Mutating a minibinder against a Ralstonia phage tail protein

The starting design is a helical minibinder of 79 residues that sits on a Ralstonia phage tail protein using its second and third helices and the loop before helix 2. Nothing here has been assayed: the structures and all effects on binding are a model's predictions.

Target sequence: MTTFYRDADIPAMLADFGVPVAFDGITDQKGIVDYVDSVTLKENGIAGVVNKAITVQLQTSAFPSLVANNAIQKRIVVDGVTYTVRDRLQQTDGAMTHLLCTN

Starting binder: MSELEKSMKELKEYLKKSNDSFHRMVYYYIRRKARKKDKKSYREIYRFLRFAYERADPKDKKLIKFLKKVIYLLRKALQ

Binder residues M25, Y29, F48 and F51 cover a hydrophobic patch around the target's M13 and F17. On one side, binder N19 and S21 hydrogen bond to the target loop carrying D93. On the other, binder Y28 and nearby arginines surround target D34. Each variant mutates the best binder so far, the incumbent.

The first variant combines Y28F and R32I in helix 2, where Y28 rests against target D34 and H98, and R32 against target D34 and Y35. Summary for the pair: a large predicted setback. The model cannot place this binder reliably, so there are no new contacts to read. Removing a hydroxyl and a positive charge beside an aspartate may be costly, but the two effects cannot be separated.

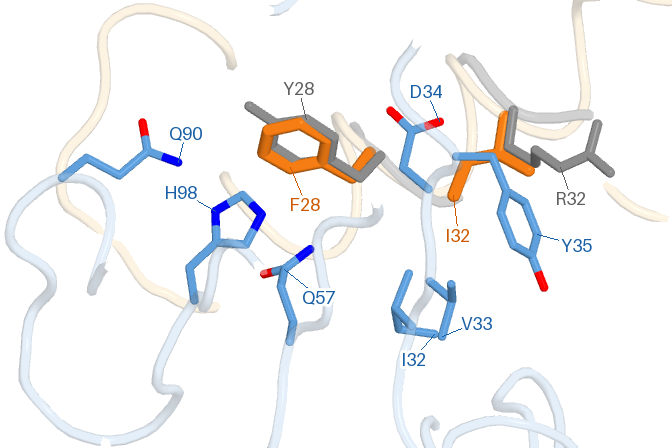
Y28F and R32I near target D34, Y35 and H98, with old side chains gray, new ones orange and target residues blue. In every panel, a dashed line is a polar contact in that particular model; only those that persist from model to model count as bonds in the text.

D20S changes a loop aspartate that forms a salt bridge with target R6 but also lies near the negative charge of target D93. The mutation probably improves binding, according to the model, and is kept. Serine only grazes target T92 and D93, which suggests that relieving the repulsion is worth more than the salt bridge.

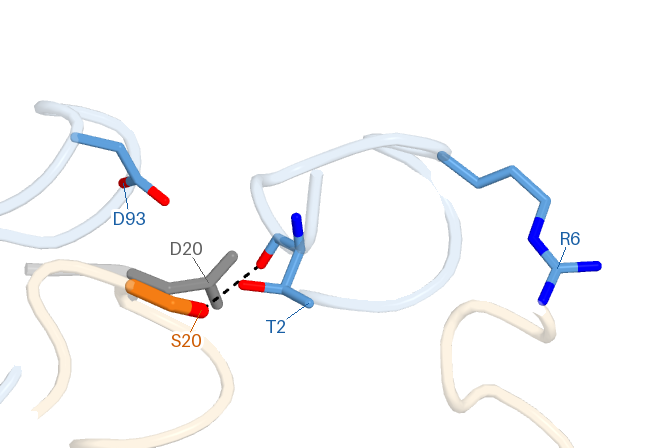
D20S beside target T2, R6 and D93.

F48N replaces a helix 3 ring that lies on target M13 and F17. This variant is predicted to engage the target far less strongly than the incumbent does, and is dropped. No dependable pose emerges, but a small polar amide is presumably a poor cover for a greasy patch.

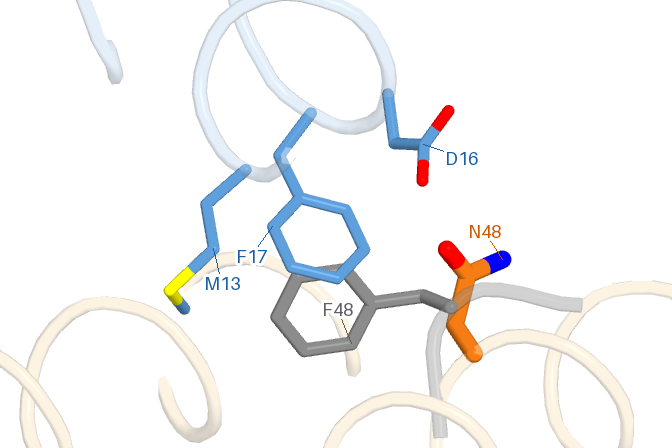
F48N with target M13, D16 and F17.

F22L and Y28F come together in helix 2, where F22 contacts target M13 and Y28 meets target D34 and H98. Summary for these two: a large setback in modelled binding. L22 and binder R55 now touch target Y5, F28 keeps the tyrosine's neighbours, and binder R31 loses a hydrogen bond to the backbone of target Y35. Y28F is a suspect, having appeared in both losing pairs, though it has not been tested alone.

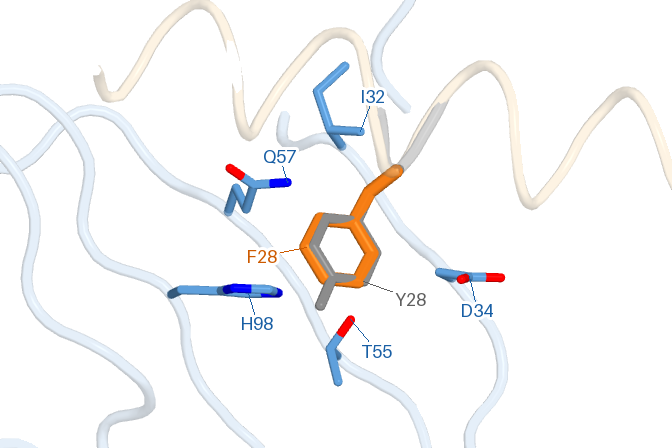
Y28F among target D34, Q57 and H98.

S20N and Y28H alter the serine skimming target T92 and D93 and the tyrosine lying on target D34 and H98. The prediction is that they probably improve binding, so both join the incumbent. N20 hardly reaches the target, while H28 keeps the packing and adds a hydrogen bond to target D34. Binder R31 gains contact with target Y35 and a salt bridge to target D37, although binder R35 loses its bridge to target D34. The smaller polar ring plausibly suits this acidic spot, but S20N may share the credit.

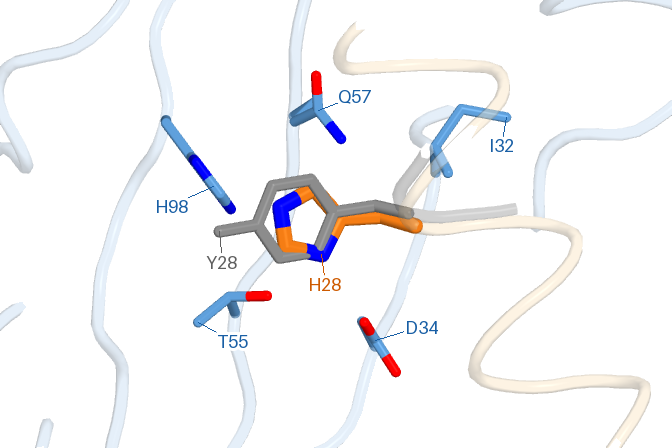
Y28H next to target D34, T55 and H98.

F22R, R24T and R31K all fall in helix 2. F22 brushes target M13, the R24 backbone hydrogen bonds to target Q57, and R31 holds target D34, Y35 and D37. The variant is expected to engage the target far less strongly than the incumbent. R22 reaches target F4, Y5 and D7, T24 keeps the backbone bond, and K31 retains only the bridge to target D34. Binder N19 and S21 lose hydrogen bonds to the backbone of target D93 and M96, so the new contacts may come at the price of unseating that region.

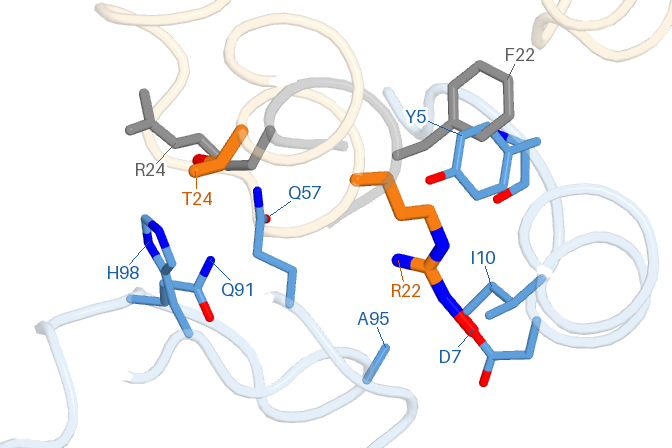
F22R and R24T with target Y5, D7 and Q57.

Next come N20L, M25T and H28Q. N20 grazes target D93, M25 nestles against target M13 and I32, and H28 hydrogen bonds to target D34. Summary for the trio: a large computed setback. L20 makes little contact, T25 and Q28 both hydrogen bond to target Q57, and the bond from position 28 to target D34 disappears. That loss could matter, as could the shorter threonine filling less of the hydrophobic patch.

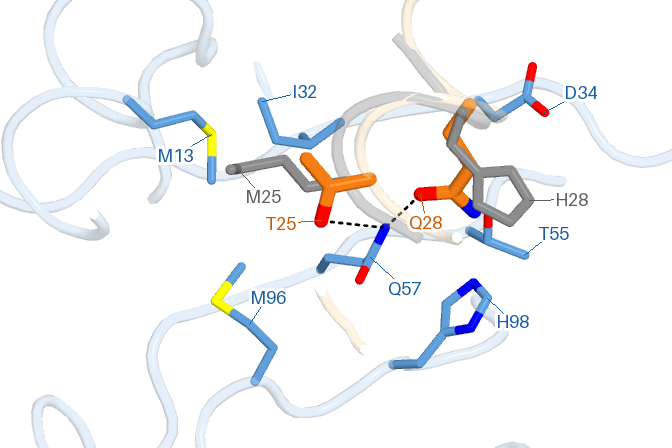
H28Q and M25T near target M13, I32, D34 and Q57.

F22M, R24Q and A56I change a ring lightly touching target M13, an arginine whose backbone bonds to target Q57, and a loop alanine just reaching target Y5. Together they probably improve modelled binding, and all are carried forward. M22 settles against target Y5, D9 and M13, Q24 preserves the backbone bond, and I56 merely brushes target F4. A better fit by the flexible methionine is the likeliest reason, though no variant isolates it.

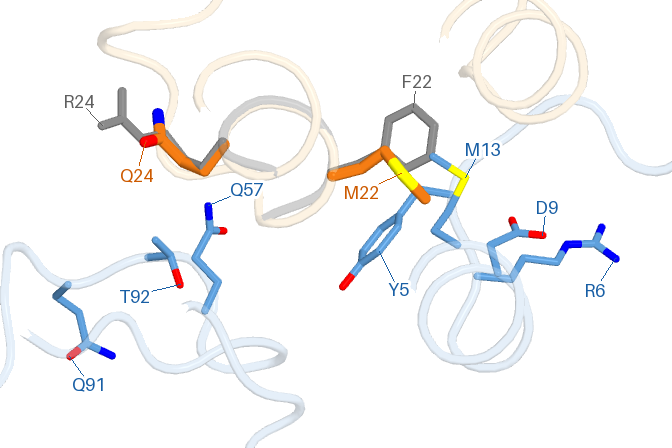
F22M and R24Q with target Y5, D9, M13 and Q57.

F48N is now tried on this incumbent, where F48 still covers target M13 and F17. The variant is predicted to engage the target far less strongly. N48 touches target F17 but not M13, and binder S21 and M25 lose hydrogen bonds to target M96 and Q57. The ring seems to help seat the wider interface.

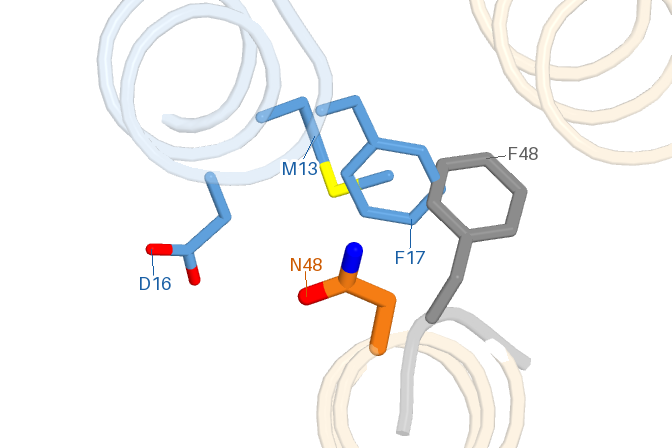
F48N against target M13, D16 and F17.

K37G removes a loop lysine that has no lasting contact with the target. Summary for K37G: a neutral change in the prediction, so the incumbent stays. Glycine makes no steady contact either, as one might expect away from the interface.

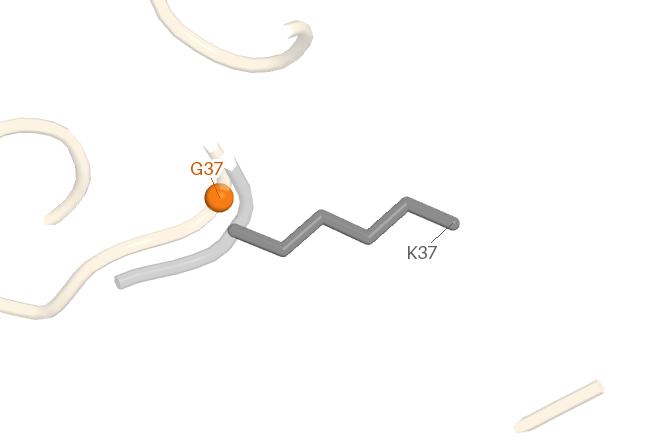
K37G, with no target residue near enough to draw.

Y29W and R47N change residues in helices 2 and 3 that both lean on target F17. The pair probably impairs binding, by the model's estimate. W29 adds contact with target I32 and a hydrogen bond to the backbone of target F17, but N47 scarcely reaches that residue, and binder M25 loses its backbone bond to target Q57. Those losses may outweigh what the larger ring adds.

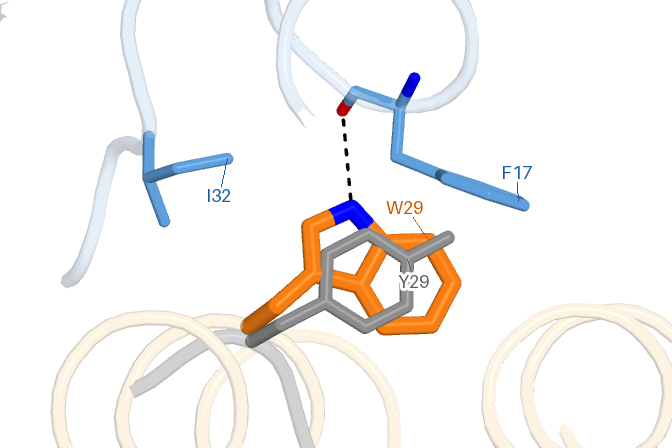
Y29W beside target F17 and I32.

R31L and R32M replace helix 2 arginines, the first forming salt bridges with target D34 and D37, the second lying along target V33 and D34. This variant is computed to engage the target far less strongly than the incumbent. L31 only skims target D34, while M32 rests on target D34 and Y35. The likely trouble is that neither offers these aspartates a positive partner.

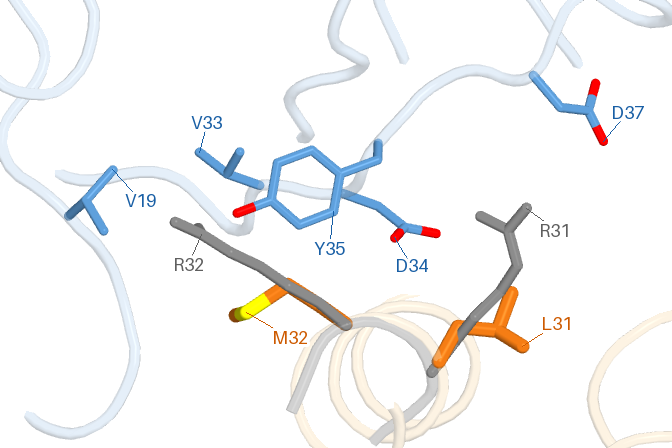
R31L and R32M near target V33, D34, Y35 and D37.

H23E and V26I, at helix 2 positions without steady target contacts, are combined with F48N, at the ring covering target M13 and F17. Summary for the combination: a large predicted setback. E23 stays unengaged, I26 reaches target M13 and F17, and N48 meets target D16 and F17. The same hydrogen bonds vanish as with F48N alone, so the added isoleucine apparently cannot stand in for the ring.

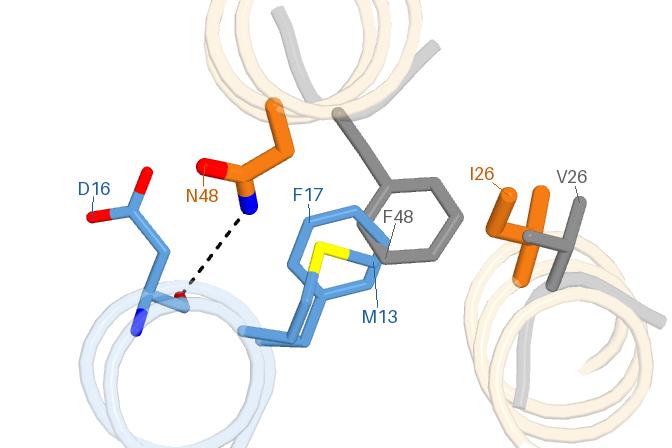
F48N and V26I with target M13, D16 and F17.

Y29V and R47I put branched aliphatic side chains in place of residues resting on target F17. They probably impair predicted binding. V29 touches target I32 instead, and I47 has no stable contact, suggesting that hydrophobic character is of little use without the reach to cover target F17.

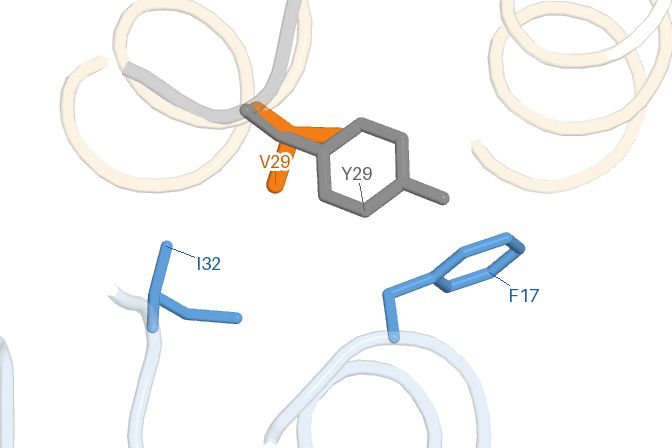
Y29V alongside target F17 and I32.

M22P and R31K change the methionine lying on target Y5, D9 and M13 and the arginine holding target D34, Y35 and D37. The variant is expected to engage the target about as strongly as the incumbent, which stays. P22 fits against target Y5, I10 and M13, and K31 keeps only target D34. Proline is often tolerated in a helix's first turn and lysine preserves the charge, though a gain and a loss could also be cancelling.

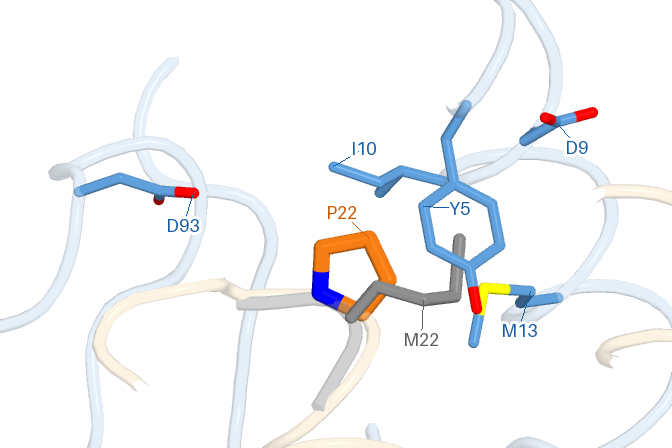
M22P among target Y5, D9, I10 and M13.

N19D alters a loop residue that touches target T92 and shares a backbone hydrogen bond with target D93. Summary for N19D: a neutral change in computed binding, and it is not kept. D19 retains both contacts and adds a backbone bond to target T92, while binder M25 loses its bond to target Q57. Bonding through the backbone may make this position tolerant of the swap.

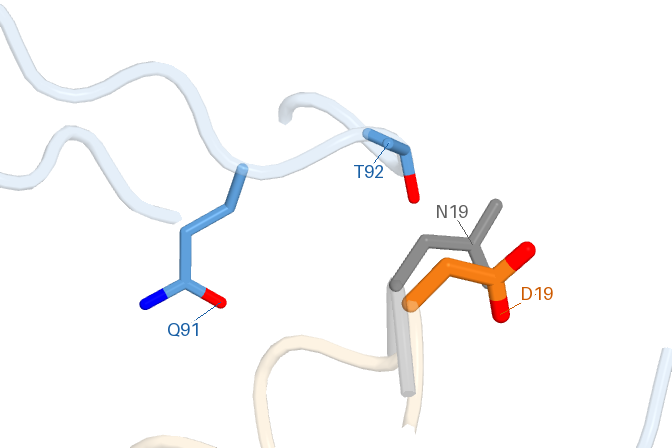
N19D next to target Q91 and T92.

The best design overall carries D20N (by way of serine), F22M, R24Q, Y28H and A56I. It is predicted to bind far better than the start, with a confidently modelled interface.

Final binder: MSELEKSMKELKEYLKKSNNSMHQMVYHYIRRKARKKDKKSYREIYRFLRFAYERIDPKDKKLIKFLKKVIYLLRKALQ

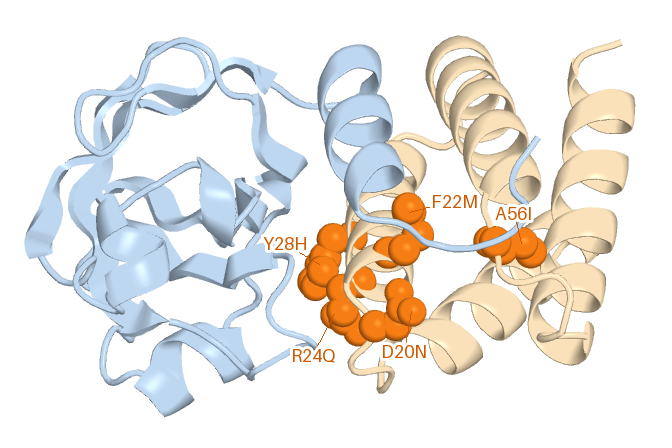
The whole final complex, with the target pale blue, the binder pale orange and side chains that differ from the start as orange spheres.

The predictions favor a binder that covers target M13 and F17 with large hydrophobic side chains: M25, Y29, F48 and F51, helped by R47 and by methionine, or possibly proline, at position 22. The evidence is cleanest for F48, where asparagine alone is very costly. Facing target D34 and D37, they favor a polar ring such as histidine at binder position 28 and positive side chains at 31 and 32, though that rests on combined mutations. Near target D93, they favor a small uncharged polar residue at binder position 20, with the hydrogen bonds of N19 and S21 intact.

The changes to avoid, on these predictions, are aspartate at binder position 20, short or polar replacements over the hydrophobic patch, and purely greasy side chains opposite target D34 and D37.